Student: The target is catechol 2,3-dioxygenase from Actinomycetota, with this sequence: MRNLDGAHMRLARPTRDMDAAVRFWVDGLGMTLQGRKLEDGAPYAELAFVGWPEAAWHLEIVKDAVVSPNPTEEDLLVLYLAGPIDEALIGRIKAAGGAAVEARNPYWNEHGVTVEDPDGYRLVLSTRDWS

The starting minibinder is: SLAEELLEEGYTPSMTVLEKKKGKYYVVVGAKSEDGELKIAVVKYPEEEEDKAYDLFEELARASVGKLSSEDLKKLLEYVKSL

A model of the two together, with the target as the first chain:
């Protein structure tokens, strides 16, 4: 067992539309689509693994017959980028089905850009450094 | 392992698919060479070996560090559809 502070993190989320979700994270954010589980007889119809292979985390996106996305404005994934947010990145996110939104906490507006994926999950692209 | 064999042959695993069809599990991995050639490898499991199929799927997905073009992804998914 490795130490908890060195663990690789998986964040799992439902989606209403697998193709839309994958497009947002892969085409918008530049992640790699590492795996897809297509048809099965279980309650989950589809599954995708997306991420940056060198990162200590990835997303598991699940299309589920009985569970739908229900994010709040405070369910945030925050990426600390330690610099200004490239307008070209925002453009790619919007083209990939994302939307820039005003964050509920103005701190995030002052220090970054908040976007929603197609299921309403919020991602903060922060100009701050947390390292 | 299949990921190691592909790497030794010059192919980087790039995307892995798990498909269930007519009581069988297929684990399919697309791997790319530096020259841009796509290789597709498949492992088949009987229905009662679902755990083994899922374990291989996760192992190969984790090893899938390459990136497929839209065209290569379409080829991979069409191969899976044809099984």
């Amino acid at each position: 067992m490795r130490n908890l502070d060195g663990a690789h993190m998986r964040l799992a989320r439902p989606t209403r539309d697998m193709d839309a979700a994958v497009r947002f994270w892969v085409d918008g954010l530049g992640m790699t689509l590492q795996g897809r589980k297509l048809e099965d007889g279980a309650p989950y119809a589809e599954l995708a693994f997306v991420g940056w292979p060198e990162a200590a985390w990835h997303l598991e996106i699940v299309k589920d017959a009985v569970v739908s996305p229900n994010p709040t404005e405070e369910d945030l994934l925050v990426l600390y980028l330690a610099g200004p947010i490239d307008e070209a990145l925002i453009g790619r996110i919007k083209a990939a089905g994302g939307a820039a939104v005003e964050a509920r906490n103005p701190y995030w507006n002052e220090h970054g850009v908040t976007v929603e994926d197609p299921d309403g999950y919020r991602l903060v692209l922060s100009t701050r450094d947390w390292s | 392992s299949l990921a190691e064999e592909l790497l030794e042959e010059g192919y980087t695993p790039s995307m892995t698919v798990l498909e269930k069809k007519k009581g069988k599990y297929y684990v399919v991995v697309g791997a790319k060479s530096e020259d841009g050639e796509l290789k597709i490898a498949v492992v088949k499991y009987p229905e009662e070996e679902e755990d083994k199929a899922y374990d291989l799927f996760e192992e190969l997905a984790r090893a899938s560090v390459g990136k497929l073009s839209s065209e290569d992804l379409k080829k991979l998914l069409e191969y899976v559809k044809s099984l």

No experimental measurements are involved; structures and binding effects alike are computational predictions.

Does Lys20Pro/Glu58Val give the binder better affinity than the starting design has?

Tutor: No, predicted affinity is about equal. On the binder's first strand, Pro20 rests against target Asp40, where lysine only brushed Glu39. On its second helix, Val58 still touches target Phe49 but loses glutamate's salt bridge to Arg10. That bridge may be dispensable, or the changes may cancel. The starting design remains the current lead.

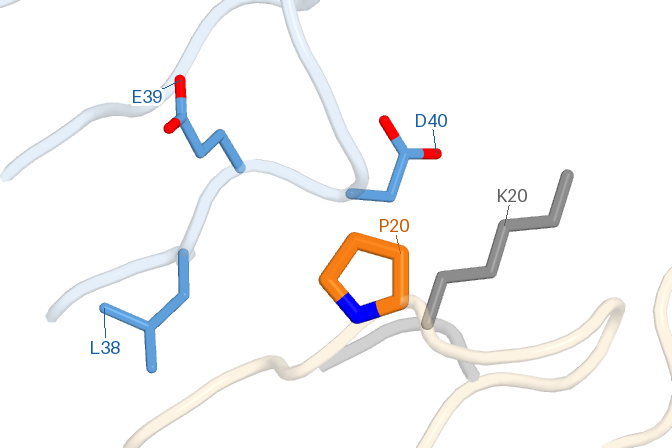
Lys20Pro beside target Leu38, Glu39 and Asp40, with the old side chain gray, the new one orange and target residues blue. Throughout, dashed lines are the polar contacts of just the one model drawn; the text goes by what most predictions agree on, which may be fewer bonds.

Student: How does Glu19Asp/Phe57Tyr look for binding?

Tutor: Poor; predicted binding deteriorates sharply, and no reliable bound arrangement emerges. Binder Glu19 was peripheral, but Phe57, on the second helix, lay across target Gly35, Arg36, Lys37, Leu47 and Phe49. An added hydroxyl may fit badly there, though the replacements aren't tested separately.

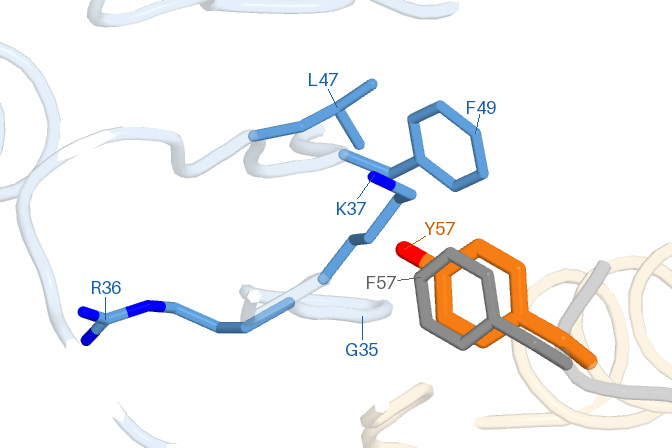
Phe57Tyr with target Gly35, Arg36, Lys37, Leu47 and Phe49.

Student: Is Glu19Thr/Leu77Phe affinity-enhancing, affinity-reducing or affinity-neutral?

Tutor: Affinity-enhancing, by prediction. Binder Thr19 settles against target Leu38, which glutamate only grazed. Threonine suits a strand and removes a negative charge near target Glu39, either of which might help. Phe77, on the binder's third helix, stays in light contact with Leu38 and now brushes Arg36. Both carry forward into the current lead.

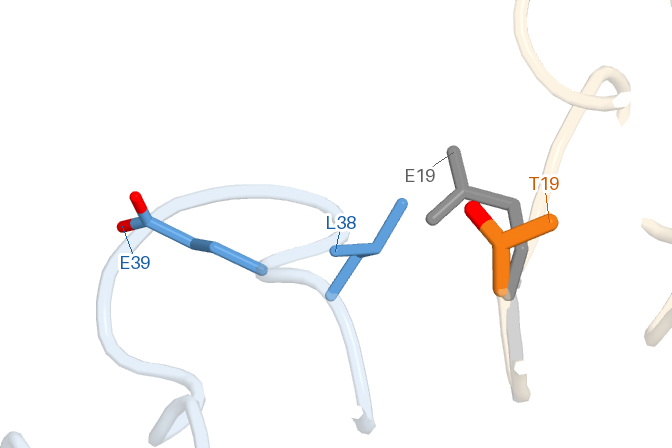
Glu19Thr beside target Leu38 and Glu39.

Student: Does Glu58Val/Ala61Leu/Arg62Gln improve on the current lead's affinity?

Tutor: No, computed affinity is poorer. On the binder's second helix, positions 58 and 62 lose touch with the target. Leu61 presses against target Gln34 and Phe49 but lacks alanine's backbone hydrogen bond to Gln34, and binder Phe57 slips off Gly35 and Leu47. Since Glu58Val was tolerated earlier, I suspect leucine's bulk.

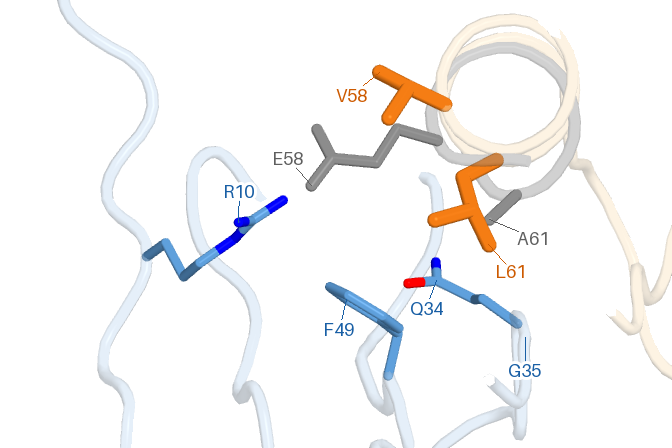
Ala61Leu and Glu58Val with target Arg10, Gln34, Gly35 and Phe49.

Student: What is the binding outlook for Met15Leu/Glu50Phe?

Tutor: Promising: modelled binding improves. Leu15, on the binder's first strand, keeps methionine's contacts with target Leu33 and Gly35 and trades Arg36 for Gln34. On the second helix, Glu50 had no lasting partner, whereas Phe50 meets target Lys37, Pro43 and Tyr44, plausibly burying more nonpolar surface. The pair joins the current lead and shares the credit.

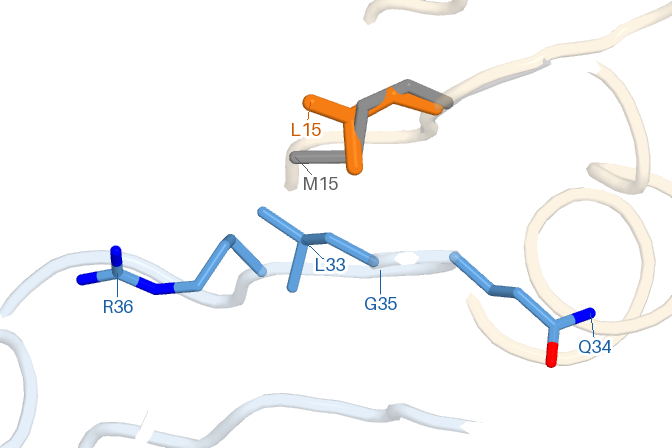
Met15Leu against target Leu33, Gln34, Gly35 and Arg36.

Student: How would you categorise Ser14Lys/Ser64Ala?

Tutor: As affinity-reducing in the prediction. Binder Lys14, like the serine before it, only skims the target. Ala64, in the loop after the second helix, still touches target Gln34, but the backbone hydrogen bonds from binder positions 61 and 64 to that residue disappear. Serine may help shape the loop that positions them.

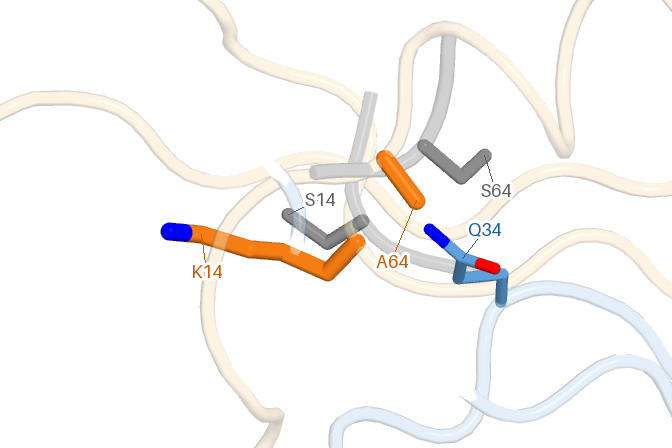
Ser64Ala and Ser14Lys, with target Gln34.

Student: Does Thr16His/Ser64Gln raise affinity above the current lead's?

Tutor: No, expected affinity is far poorer. Binder Thr16 paired backbone to backbone with target Gln34 and Arg36, as neighbouring strands do in a sheet. His16 keeps the Arg36 pairing but bonds differently to Gln34's backbone. Gln64 bonds to target Leu33's backbone instead of to Gln34, and binder Ala61 loses its Gln34 bond. The new bonds apparently don't make up for the old.

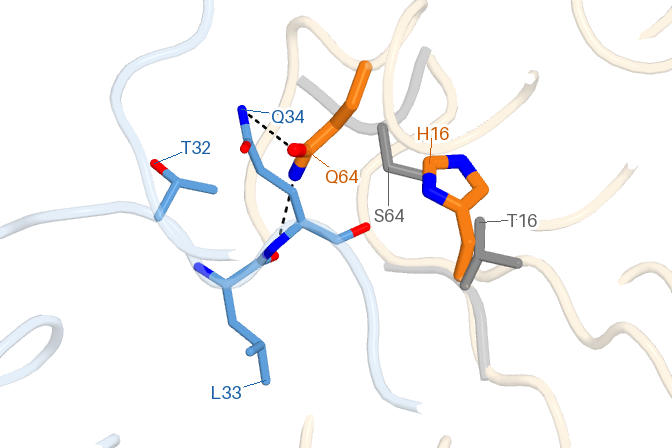
Thr16His and Ser64Gln near target Thr32, Leu33 and Gln34.

Student: How does Arg62His/Gly66His look?

Tutor: Unremarkable, with predicted binding about unchanged. Before and after, binder positions 62 and 66 only graze target Gln34 and Thr32, respectively, which may explain their tolerance. Binder Lys67 gains a hydrogen bond to target Met31's backbone without evident benefit. The current lead stays.

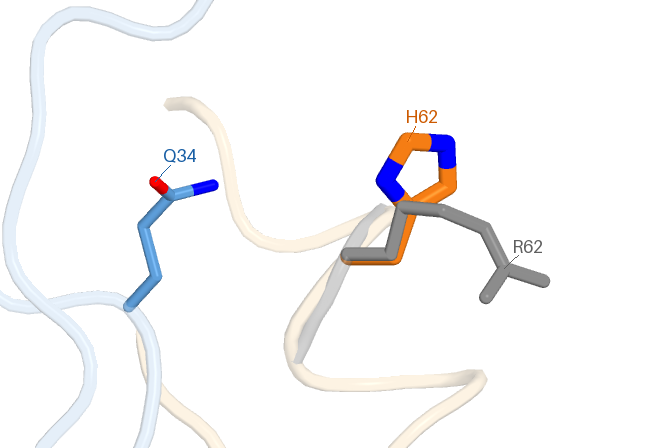
Arg62His beside target Gln34.

Student: Which category fits Leu15Ala/Thr16Asp?

Tutor: Strongly affinity-reducing, as computed. Binder Ala15 reaches only target Leu33, giving up Gln34 and Gly35. Asp16, a poor strand former, keeps the backbone pairing with Arg36 but not with Gln34. Binder Ala61 and Ser64 lose their Gln34 bonds too, suggesting that this whole end of the interface loosens.

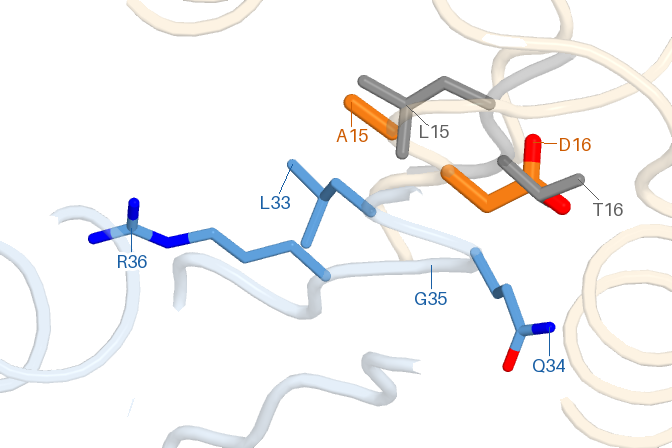
Leu15Ala and Thr16Asp along target Leu33, Gln34, Gly35 and Arg36.

Student: Does Val17Phe/Tyr54Met/Phe57Glu give better affinity?

Tutor: No, predicted affinity is much poorer, and the binder docks differently. Its residue 17 moves from target Leu38 to Thr32 and Gln34, and residue 54 from Tyr44 and Leu47 to target Asp19. Glu57 makes a salt bridge with target Arg36 but abandons Leu47 and Phe49. Putting a charge where a ring covered nonpolar surface may be what displaces the binder.

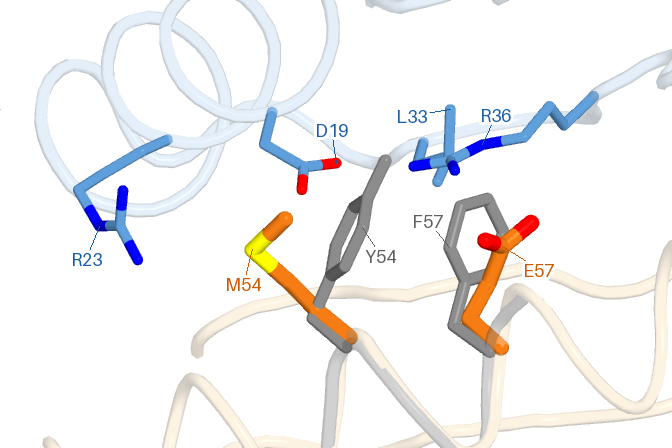
Phe57Glu and Tyr54Met, with the old binder laid onto the new pose, near target Asp19, Arg23, Leu33 and Arg36.

Student: What happens to binding with Thr16Asn/Ala61His?

Tutor: It deteriorates badly in the model. Binder Asn16 preserves the strand pairing, though asparagine favors strands less than threonine does. His61 hydrogen-bonds to target Gln34 and touches Phe49 and His58, but alanine's backbone bond is gone and binder Ser64 lets go of Gln34. Crowding at 61 is a plausible contributor.

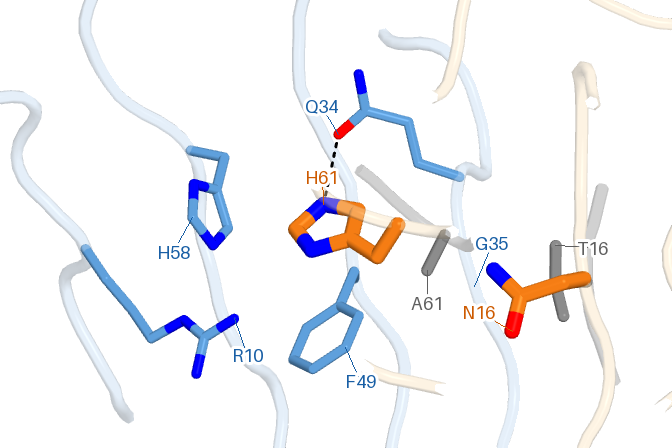
Ala61His and Thr16Asn with target Arg10, Gln34, Gly35, Phe49 and His58.

Student: Where would you class Tyr54Glu/Leu73Glu/Val80Ile?

Tutor: As predicted to enhance affinity. Binder Glu54 gives up tyrosine's contacts with target Tyr44 and Leu47 for a salt bridge to Lys37, which binder Phe50 releases. Binder Leu18, Lys20 and Tyr25 gain contacts with target Tyr44, Ala42 and Pro43, respectively. On the third helix, Glu73 newly grazes target Leu33, and Ile80 skims Leu38 as valine did. The charge pair and closer fit to the target loop are likely explanations, though neither is isolated. All three replacements enter the current lead.

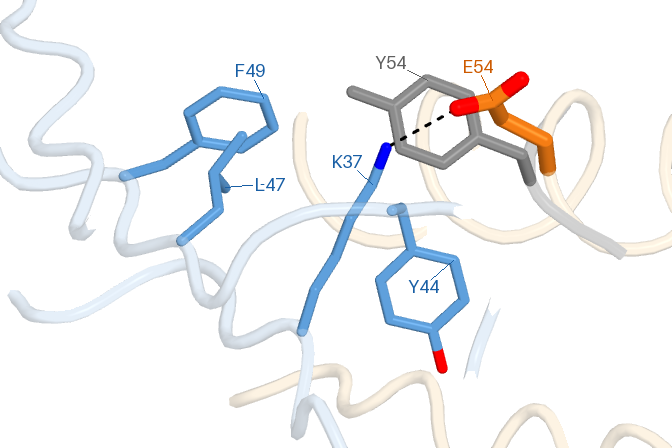
Tyr54Glu among target Lys37, Tyr44, Leu47 and Phe49.

Student: Is affinity better with Leu15Ala/Phe57Tyr than with the current lead?

Tutor: No, computed affinity is far poorer. Binder Ala15 retains only faint contact with target Leu33 and Gln34. Tyr57 gains a hydrogen bond to target Arg36's backbone but loses Leu47, while binder Ala61, Ser64 and Lys67 shed their hydrogen bonds. Each replacement appeared in an earlier steep decline, so either could be responsible.

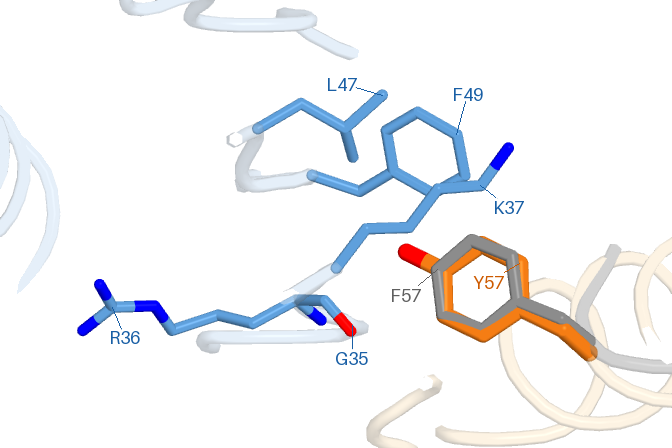
Phe57Tyr against target Gly35, Arg36, Lys37, Leu47 and Phe49.

Student: How does Leu15Ile/Leu18Ser look for binding?

Tutor: Poor; expected binding weakens. Binder Ile15 only brushes target Leu33 and Gln34, so leucine's shape seems to matter as well as its greasiness. Ser18 keeps the backbone pairing with target Arg36 and Leu38 and hydrogen-bonds to Tyr44, but gives up leucine's nonpolar contact with Lys37 and Tyr44. Binder Lys20 and Tyr25 also lose target Ala42 and Pro43.

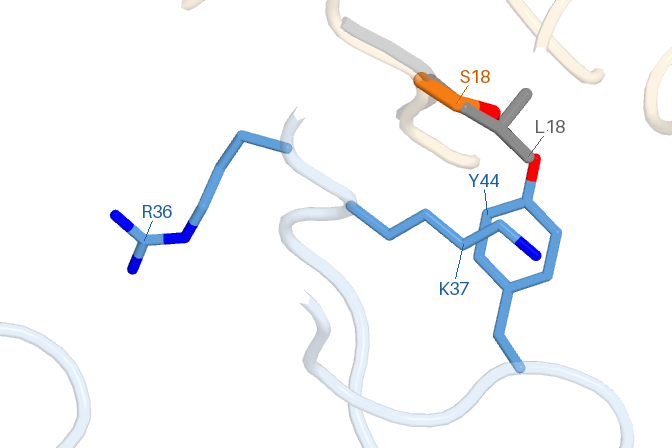
Leu18Ser with target Arg36, Lys37 and Tyr44.

Student: Is Lys20Pro/Val65Arg enhancing, reducing or neutral for affinity?

Tutor: Reducing, according to the prediction. Binder Pro20 keeps target Ala42 and adds Glu39 and Asp40. In the binder loop, however, Arg65 hardly reaches target Pro53, where valine sat snugly, and Ala61, Ser64 and Lys67 lose their hydrogen bonds. Proline was tolerated in the first round, so arginine is the likelier cause.

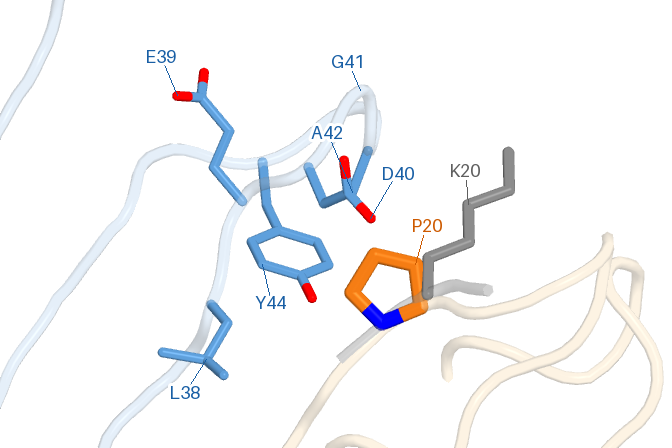
Lys20Pro beside target Leu38, Glu39, Asp40, Gly41, Ala42 and Tyr44.

Student: Does Ala61Lys/Ile80Val bring better affinity?

Tutor: No, modelled affinity is far poorer. Binder Val80 skims target Leu38 much as isoleucine did. Lys61 touches target Gln34 and Phe49, but loses the backbone bond and brings a positive charge near Arg10. Binder Phe57 and Glu58 lose target Leu47 and Phe49, respectively. Given the leucine and histidine results, bulk is the probable problem, perhaps compounded by repulsion.

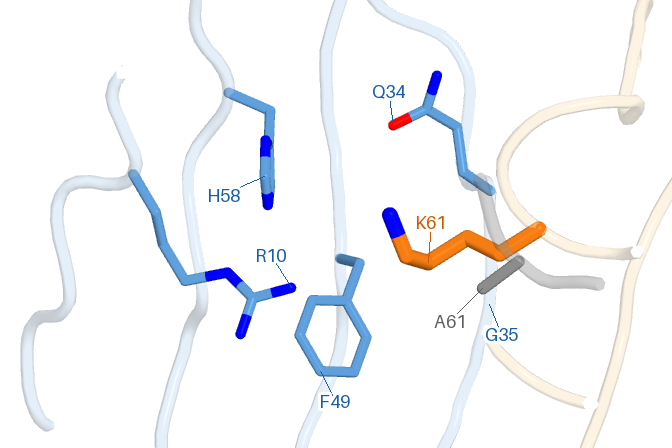
Ala61Lys among target Arg10, Gln34, Gly35, Phe49 and His58.

Student: What is the outlook for Lys20Glu/Glu54Gln/Phe77Asn?

Tutor: Unfavorable; predicted binding declines. Binder Glu20 leaves target Ala42 and hovers near Gly41 and the like-charged Asp40. Neutral Gln54 cannot keep the salt bridge to target Lys37, and Asn77 loses the contact that phenylalanine makes with Leu38 in the current lead. Any of these could contribute.

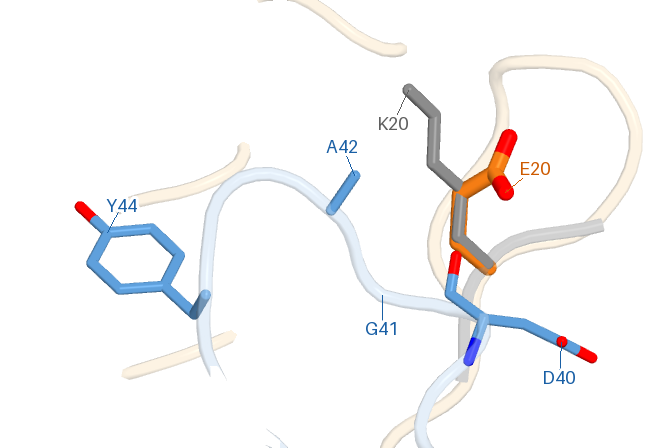
Lys20Glu near target Asp40, Gly41, Ala42 and Tyr44.

Student: How would you categorise Val65Met/Glu73Leu?

Tutor: As affinity-reducing, by computation. Binder Met65 rests on target Pro53 as valine did, and Leu73 loses only a faint touch on Leu33, so their own contacts explain little. Elsewhere, binder Ala61 loses its bond to target Gln34 and Lys67 leaves Thr32, hinting that the binder loop shifts.

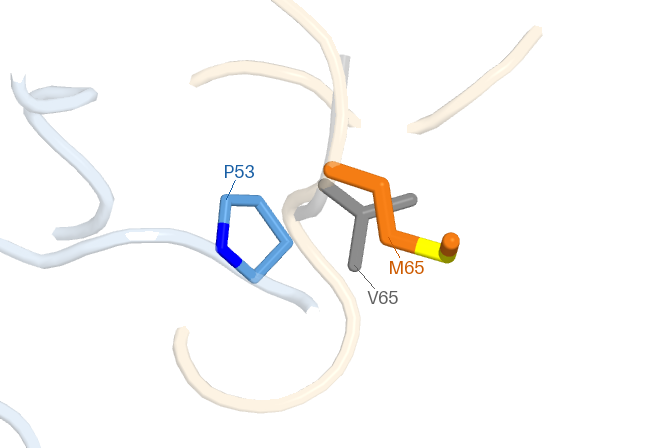
Val65Met against target Pro53.

Student: Which design is best overall?

Tutor: The one from round twelve, carrying Met15Leu/Glu19Thr/Glu50Phe/Tyr54Glu/Leu73Glu/Leu77Phe/Val80Ile. It is predicted to bind far better than the start, with a confidently modelled interface. Its sequence is: SLAEELLEEGYTPSLTVLTKKKGKYYVVVGAKSEDGELKIAVVKYPEEEFDKAEDLFEELARASVGKLSSEDEKKLFEYIKSL

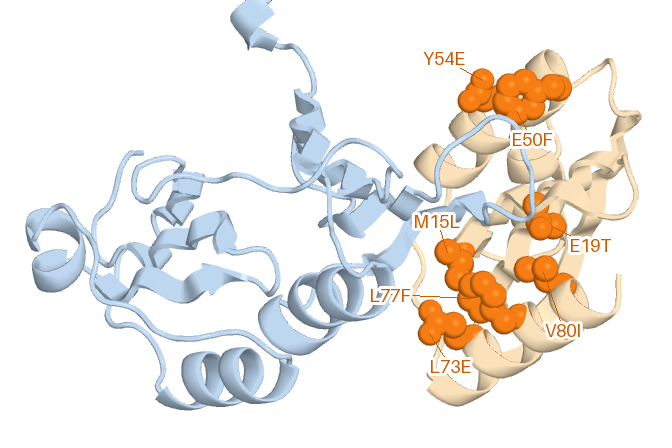
The final complex, with the target pale blue, the binder pale orange and side chains that differ from the start as orange spheres.

Student: What does this target want from a binder?

Tutor: The predictions favor a binder strand whose residues 16 and 18 pair with the backbone of target Gln34, Arg36 and Leu38. Along it they favor leucine at 15 over target Leu33, strand-friendly threonine at 16 and 19, valine at 17 against Leu38, and leucine at 18 against Lys37 and Tyr44.

On the binder's second helix, they favor phenylalanine at 57 over target Leu47 and Phe49, glutamate at 54 facing Lys37, and small alanine at 61. Binder Ala61 and Ser64 make backbone hydrogen bonds to target Gln34, and compact Val65 covers Pro53. At the edges, binder Tyr25 and Phe50 meet target Tyr44, and Phe77 meets Leu38.

Since the replacements come in groups, these preferences are inferences. They argue against bulk at binder position 61, added polarity at 57, smaller side chains at 15 or 18, longer ones at 65, and replacing Thr16 or Ser64. New hydrogen bonds or salt bridges seem poor compensation for disturbing the strand pairing, the bonds to target Gln34 or the seat of binder Phe57.